User: How does this nanobody sit on its target, the ribosomal silencing factor RsfS from Acidobacteriota?

Target: MTVTPEIELAVSAALDRKARQIVVLDLRGISNITDYFLICHGTSSRQVQAIADAIAERLSGSPHREARIEGYRQGEWVLMDFIDFVVHIFTGEKRSFFNLERLWGDAPRKPYEDDFNDRSPTASLSRRTASARRDE

Starting nanobody: QVQLAESGGGLVQPGGSLRLSCSASGGIESIILQGWYRQAPGKQRELVASILLFSRHITNYADSVKGRFTISRDNVEKRVYLEMNNLKPEDTAVYYCNAGDSDGEYWGQGTQVTVSS

Advisor: Numbering each chain sequentially, CDR1 rests on target W77, F98 and L103. CDR2 covers a patch including target F37, W77, L79 and W104, with polar links to R68, E70 and D81. In CDR3, E105 forms a salt bridge with target R102. All structures and binding effects here are computed and would need experimental confirmation.

User: What does S102L do in the binder's CDR3?

Advisor: S102 only grazes target K94, F97 and F98. The substitution is predicted to be beneficial and joins the parent sequence. Leucine lies against target Q74, E76 and F98, and its backbone hydrogen-bonds to K94. It probably fills space that serine leaves empty.

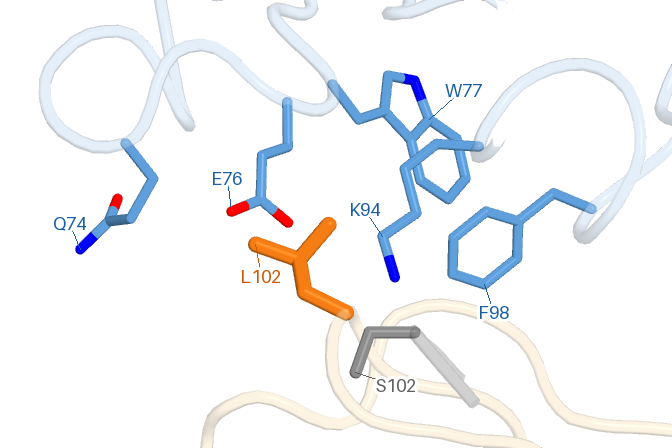
S102L beside target Q74, E76, K94 and F98, with the old side chain gray, the new one orange and target residues blue. Throughout, dashed lines are the polar contacts of just the one model drawn; the text counts only contacts that most of the models share.

User: What about G104E nearby?

Advisor: G104 brushes target F97. Computed binding goes down, so glycine stays. Glutamate adds no real contact, and although binder D103 gains a salt bridge with target K94, binder L102 loses target Q74. A side chain here may shift the loop unfavorably.

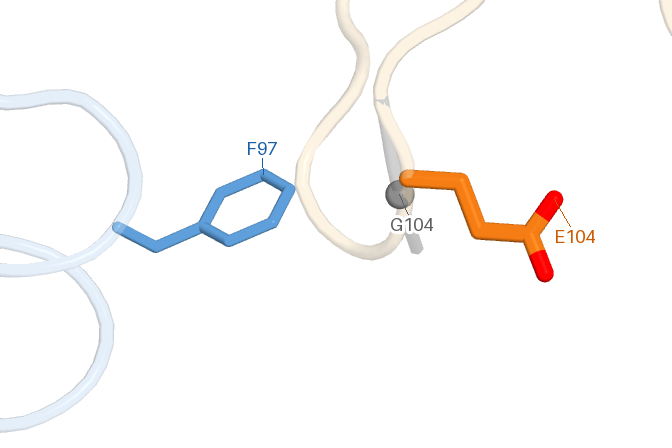
G104E beside target F97.

User: And I32L, in CDR1?

Advisor: I32 rests on target W77. Predicted affinity increases greatly, and this mutant becomes the parent sequence. Leucine touches the same tryptophan, so the contacts don't explain the gain. Moving the branch farther from the backbone may improve the fit.

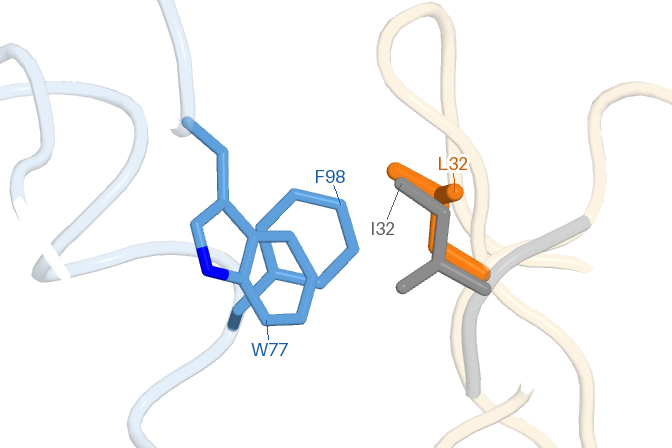
I32L near target W77 and F98.

User: How does Q34V fare?

Advisor: Q34, also in CDR1, has no consistent contact with the target. The change is predicted to be neutral and is not kept. Valine makes no contact either, which probably explains the indifference.

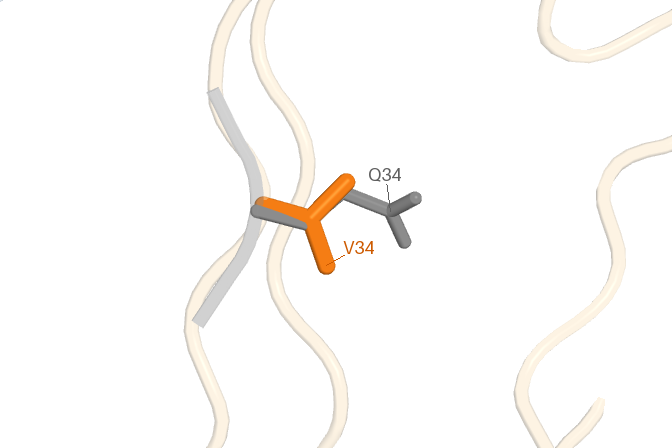
Q34V, with no target residue close enough to draw.

User: What happens with R56S in CDR2?

Advisor: R56 forms a salt bridge with target D81 and hydrogen-bonds to the backbone of target I33 and I83. Computed binding drops sharply, so arginine stays. Serine merely leans on target I33, while binder S55 trades its hydrogen bonds with target E70 for bonding to D81. Losing arginine's polar network is the likely cost.

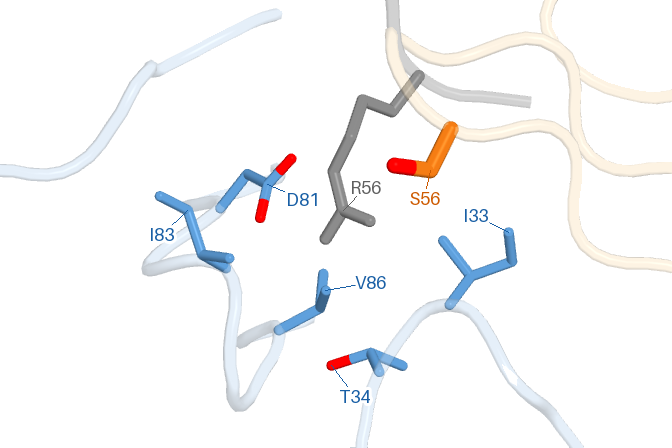
R56S near target I33, D81 and I83.

User: What about L32W?

Advisor: The parent's L32 sits against target W77. Tryptophan is predicted to destabilize the complex greatly and is not adopted. It reaches target G71 as well as W77, but binder L33 loses target F98, and binder S55 loses a hydrogen bond to target E70. The bulky ring may displace its neighbors.

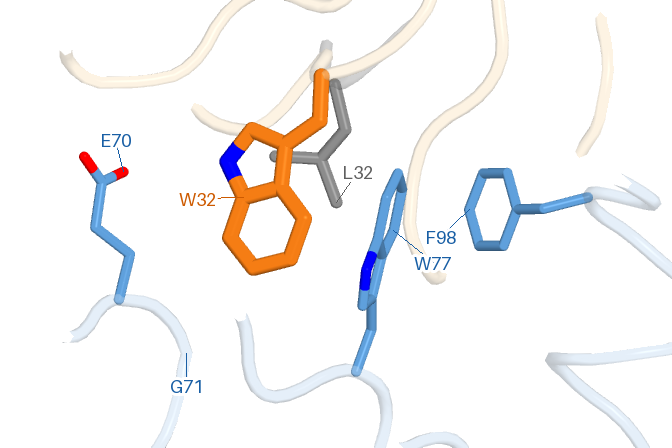
L32W near target E70, G71, W77 and F98.

User: And F54P?

Advisor: F54, in CDR2, lies across target E70, W77 and L79. Predicted affinity decreases steeply, so phenylalanine remains. Proline retains only target L79, and binder L33 and L52 lose target F98 and W104, respectively. It probably covers too little surface and may distort the loop.

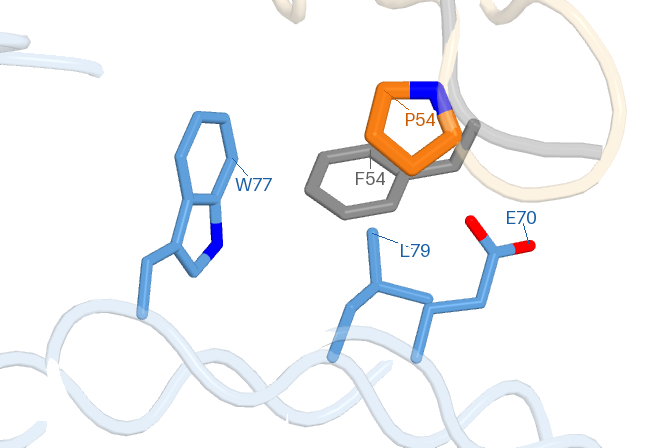
F54P beside target E70, W77 and L79.

User: What does S50G do?

Advisor: S50, in CDR2, makes only glancing contact with target L103 and W104. The mutant is predicted to be strongly deleterious and is set aside. Glycine has no lasting contact. Binder I58 and N60 gain interactions, but binder L33 loses target F98 and binder L52 loses target W104. Serine may support the shape of the binding surface.

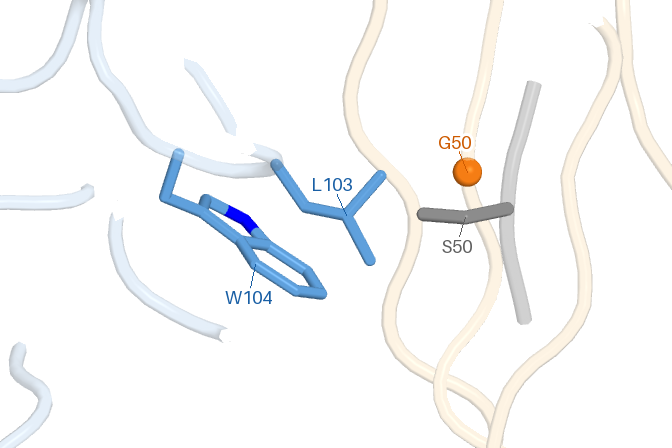
S50G near target L103 and W104.

User: How about R56P?

Advisor: R56 ties the binder to target D81 and the backbone of I33 and I83. Computed binding goes far down, and the parent sequence stands. The mutant cannot be placed reliably, so its contacts are unknown. Proline lacks arginine's charge and hydrogen-bond donors, which plausibly matters.

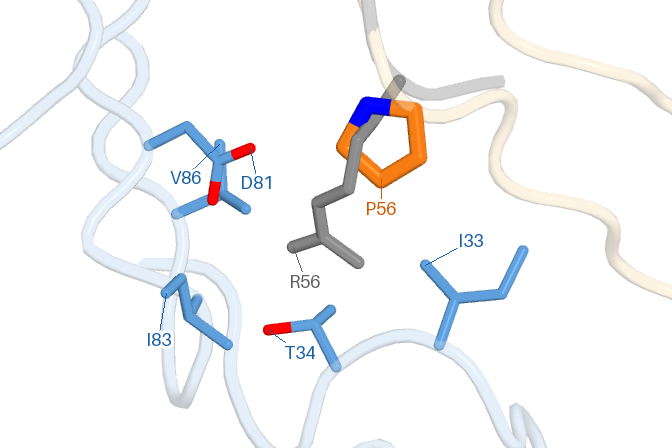
R56P near target I33, D81 and I83.

User: And R56M?

Advisor: This replaces the same arginine, with its salt bridge and backbone hydrogen bonds. Predicted affinity decreases greatly, so R56 is retained. Methionine touches target I33 and D81 without those polar bonds. Taken with serine and proline, this suggests that the site needs arginine's charged, hydrogen-bonding tip, and that length alone is insufficient.

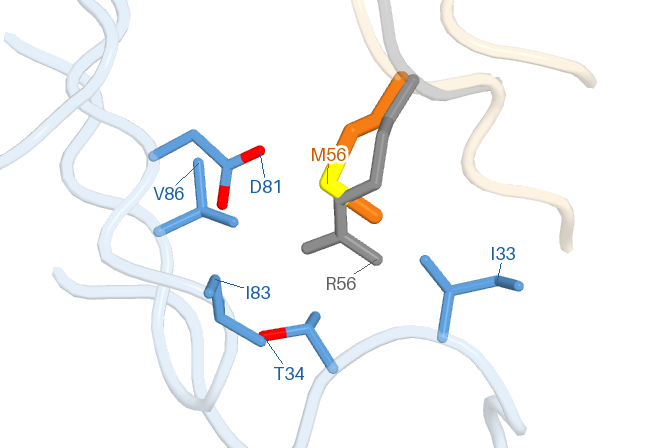
R56M near target I33, D81 and I83.

User: What about L102I in CDR3?

Advisor: L102 presses on target F98, and its backbone hydrogen-bonds to target K94. The substitution is predicted to be strongly deleterious, so leucine stays. Isoleucine keeps that bond but contacts target E76 instead of F98, and CDR2 loses some contact with target W104 and E70. Branching near the backbone may steer it away from the aromatic ring.

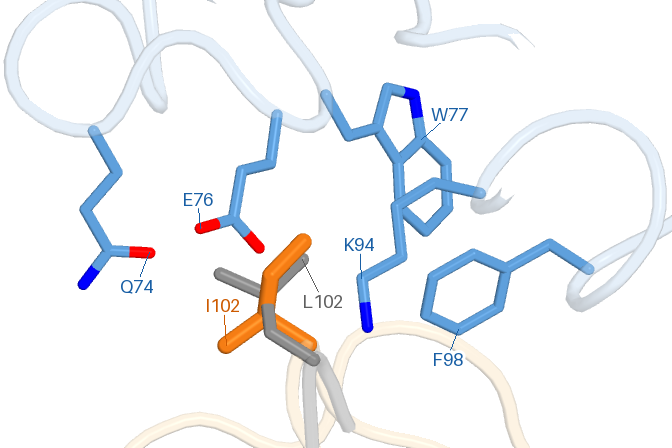
L102I beside target E76, K94 and F98.

User: How does G104V compare with the parent sequence?

Advisor: G104 just skims target F97. Computed binding goes down, and valine is dropped. It too hardly touches that ring, while binder D103 gains a salt bridge with target K94 but approaches the like-charged target E76. Since glutamate also hurts, the loop may depend on glycine's flexibility.

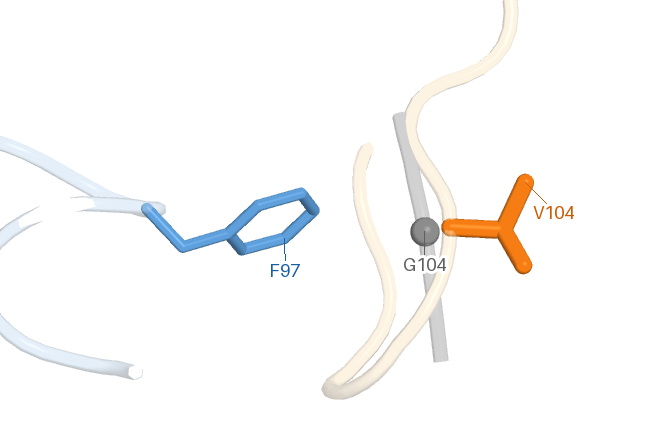
G104V beside target F97.

User: And G100K?

Advisor: G100, in CDR3, scarcely reaches target F98. Lysine is predicted to stabilize the complex and is carried forward. It lies along target F97 and F98 and hydrogen-bonds to the F97 backbone. Its long hydrocarbon stem probably suits the rings, while its amine can reach a carbonyl.

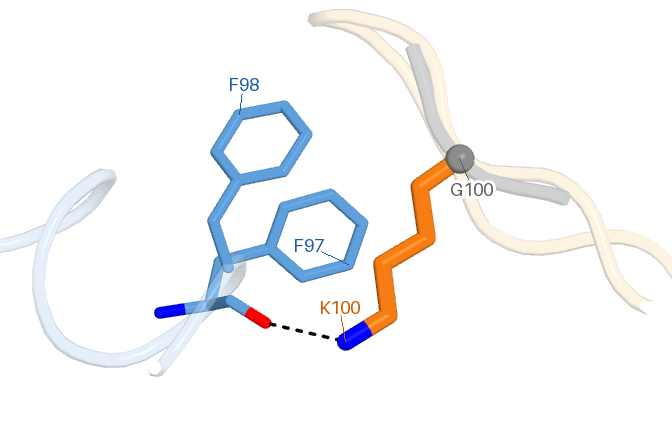
G100K beside target F97 and F98.

User: What happens with L52E?

Advisor: L52, in CDR2, contacts target W77 and W104. Predicted affinity is about unchanged, and leucine stays. Glutamate rests on target W77 and L100, so its carbon stem may replace enough of leucine's packing.

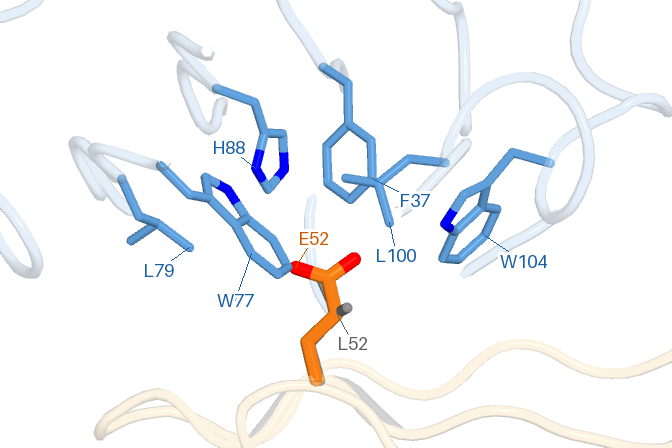
L52E among target F37, W77, L100 and W104.

User: What about S55G?

Advisor: S55, in CDR2, touches target R68 and hydrogen-bonds to target E70 through both side chain and backbone. The substitution is predicted to be neutral and is not taken up. Glycine only grazes target E70 and L79, but binder R56 and I58 settle against target I33, possibly compensating.

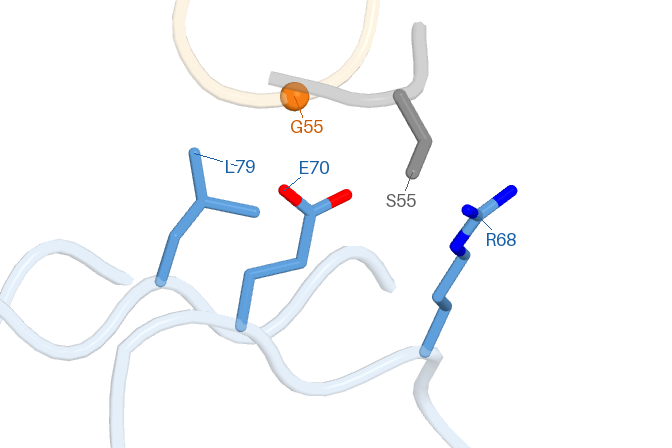
S55G near target R68, E70 and L79.

User: And F54R?

Advisor: F54 covers target E70, W77 and L79. Computed binding holds roughly level, so the parent sequence is unchanged. Arginine covers the same residues, adding a salt bridge to E70 and a hydrogen bond to the W77 backbone, while binder S55 shifts toward target L79 and D81. The contrast with proline suggests that spanning this patch matters more than being aromatic.

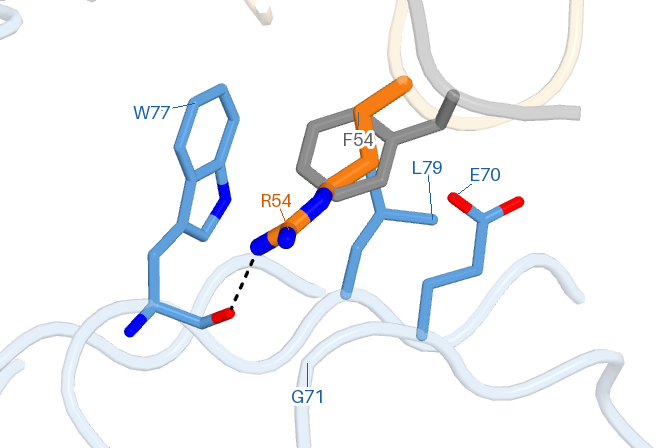
F54R beside target E70, W77 and L79.

User: What does H57K do?

Advisor: H57, in CDR2, has marginal contact with target I33. The mutant is predicted to be neutral, and histidine remains. Lysine is equally peripheral, which likely explains the result.

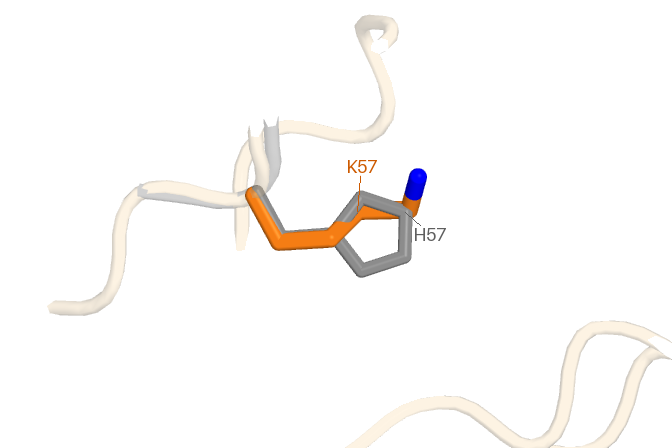
H57K, with no target residue close enough to draw.

User: Which design is best overall, and what does this target want from a binder?

Advisor: The best is I32L+G100K+S102L, with a confidently modelled interface and predicted binding far above that of the starting design.

Its sequence: QVQLAESGGGLVQPGGSLRLSCSASGGIESILLQGWYRQAPGKQRELVASILLFSRHITNYADSVKGRFTISRDNVEKRVYLEMNNLKPEDTAVYYCNAKDLDGEYWGQGTQVTVSS

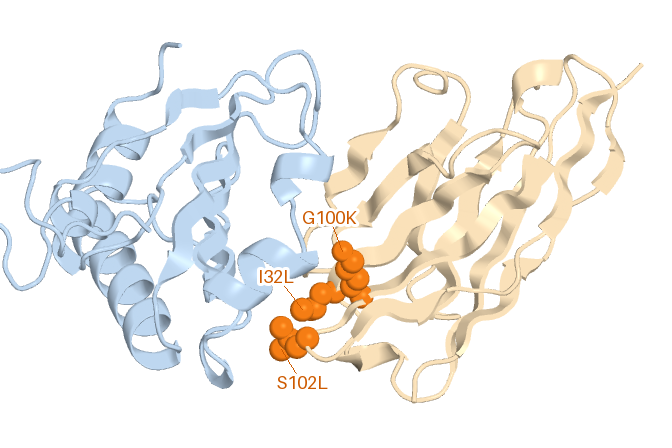
The whole final complex, with the target pale blue, the binder pale orange and the side chains of I32L+G100K+S102L as orange spheres.

The predictions favor well-fitted side chains over target W77, F97, F98 and W104, together with a polar anchor at target D81. On the binder, that means leucine rather than isoleucine at 32 and 102, lysine at 100 to lie along the phenylalanines, and arginine at 56 to engage the aspartate and nearby backbone. Binder position 54 appears to need a large side chain, either phenylalanine or arginine.

They also favor keeping binder S50 and G104 despite their slight contacts, and avoiding tryptophan at 32, proline at 54 and uncharged replacements at 56. Binder positions 34, 52, 55 and 57 tolerate the substitutions tried, without a predicted gain.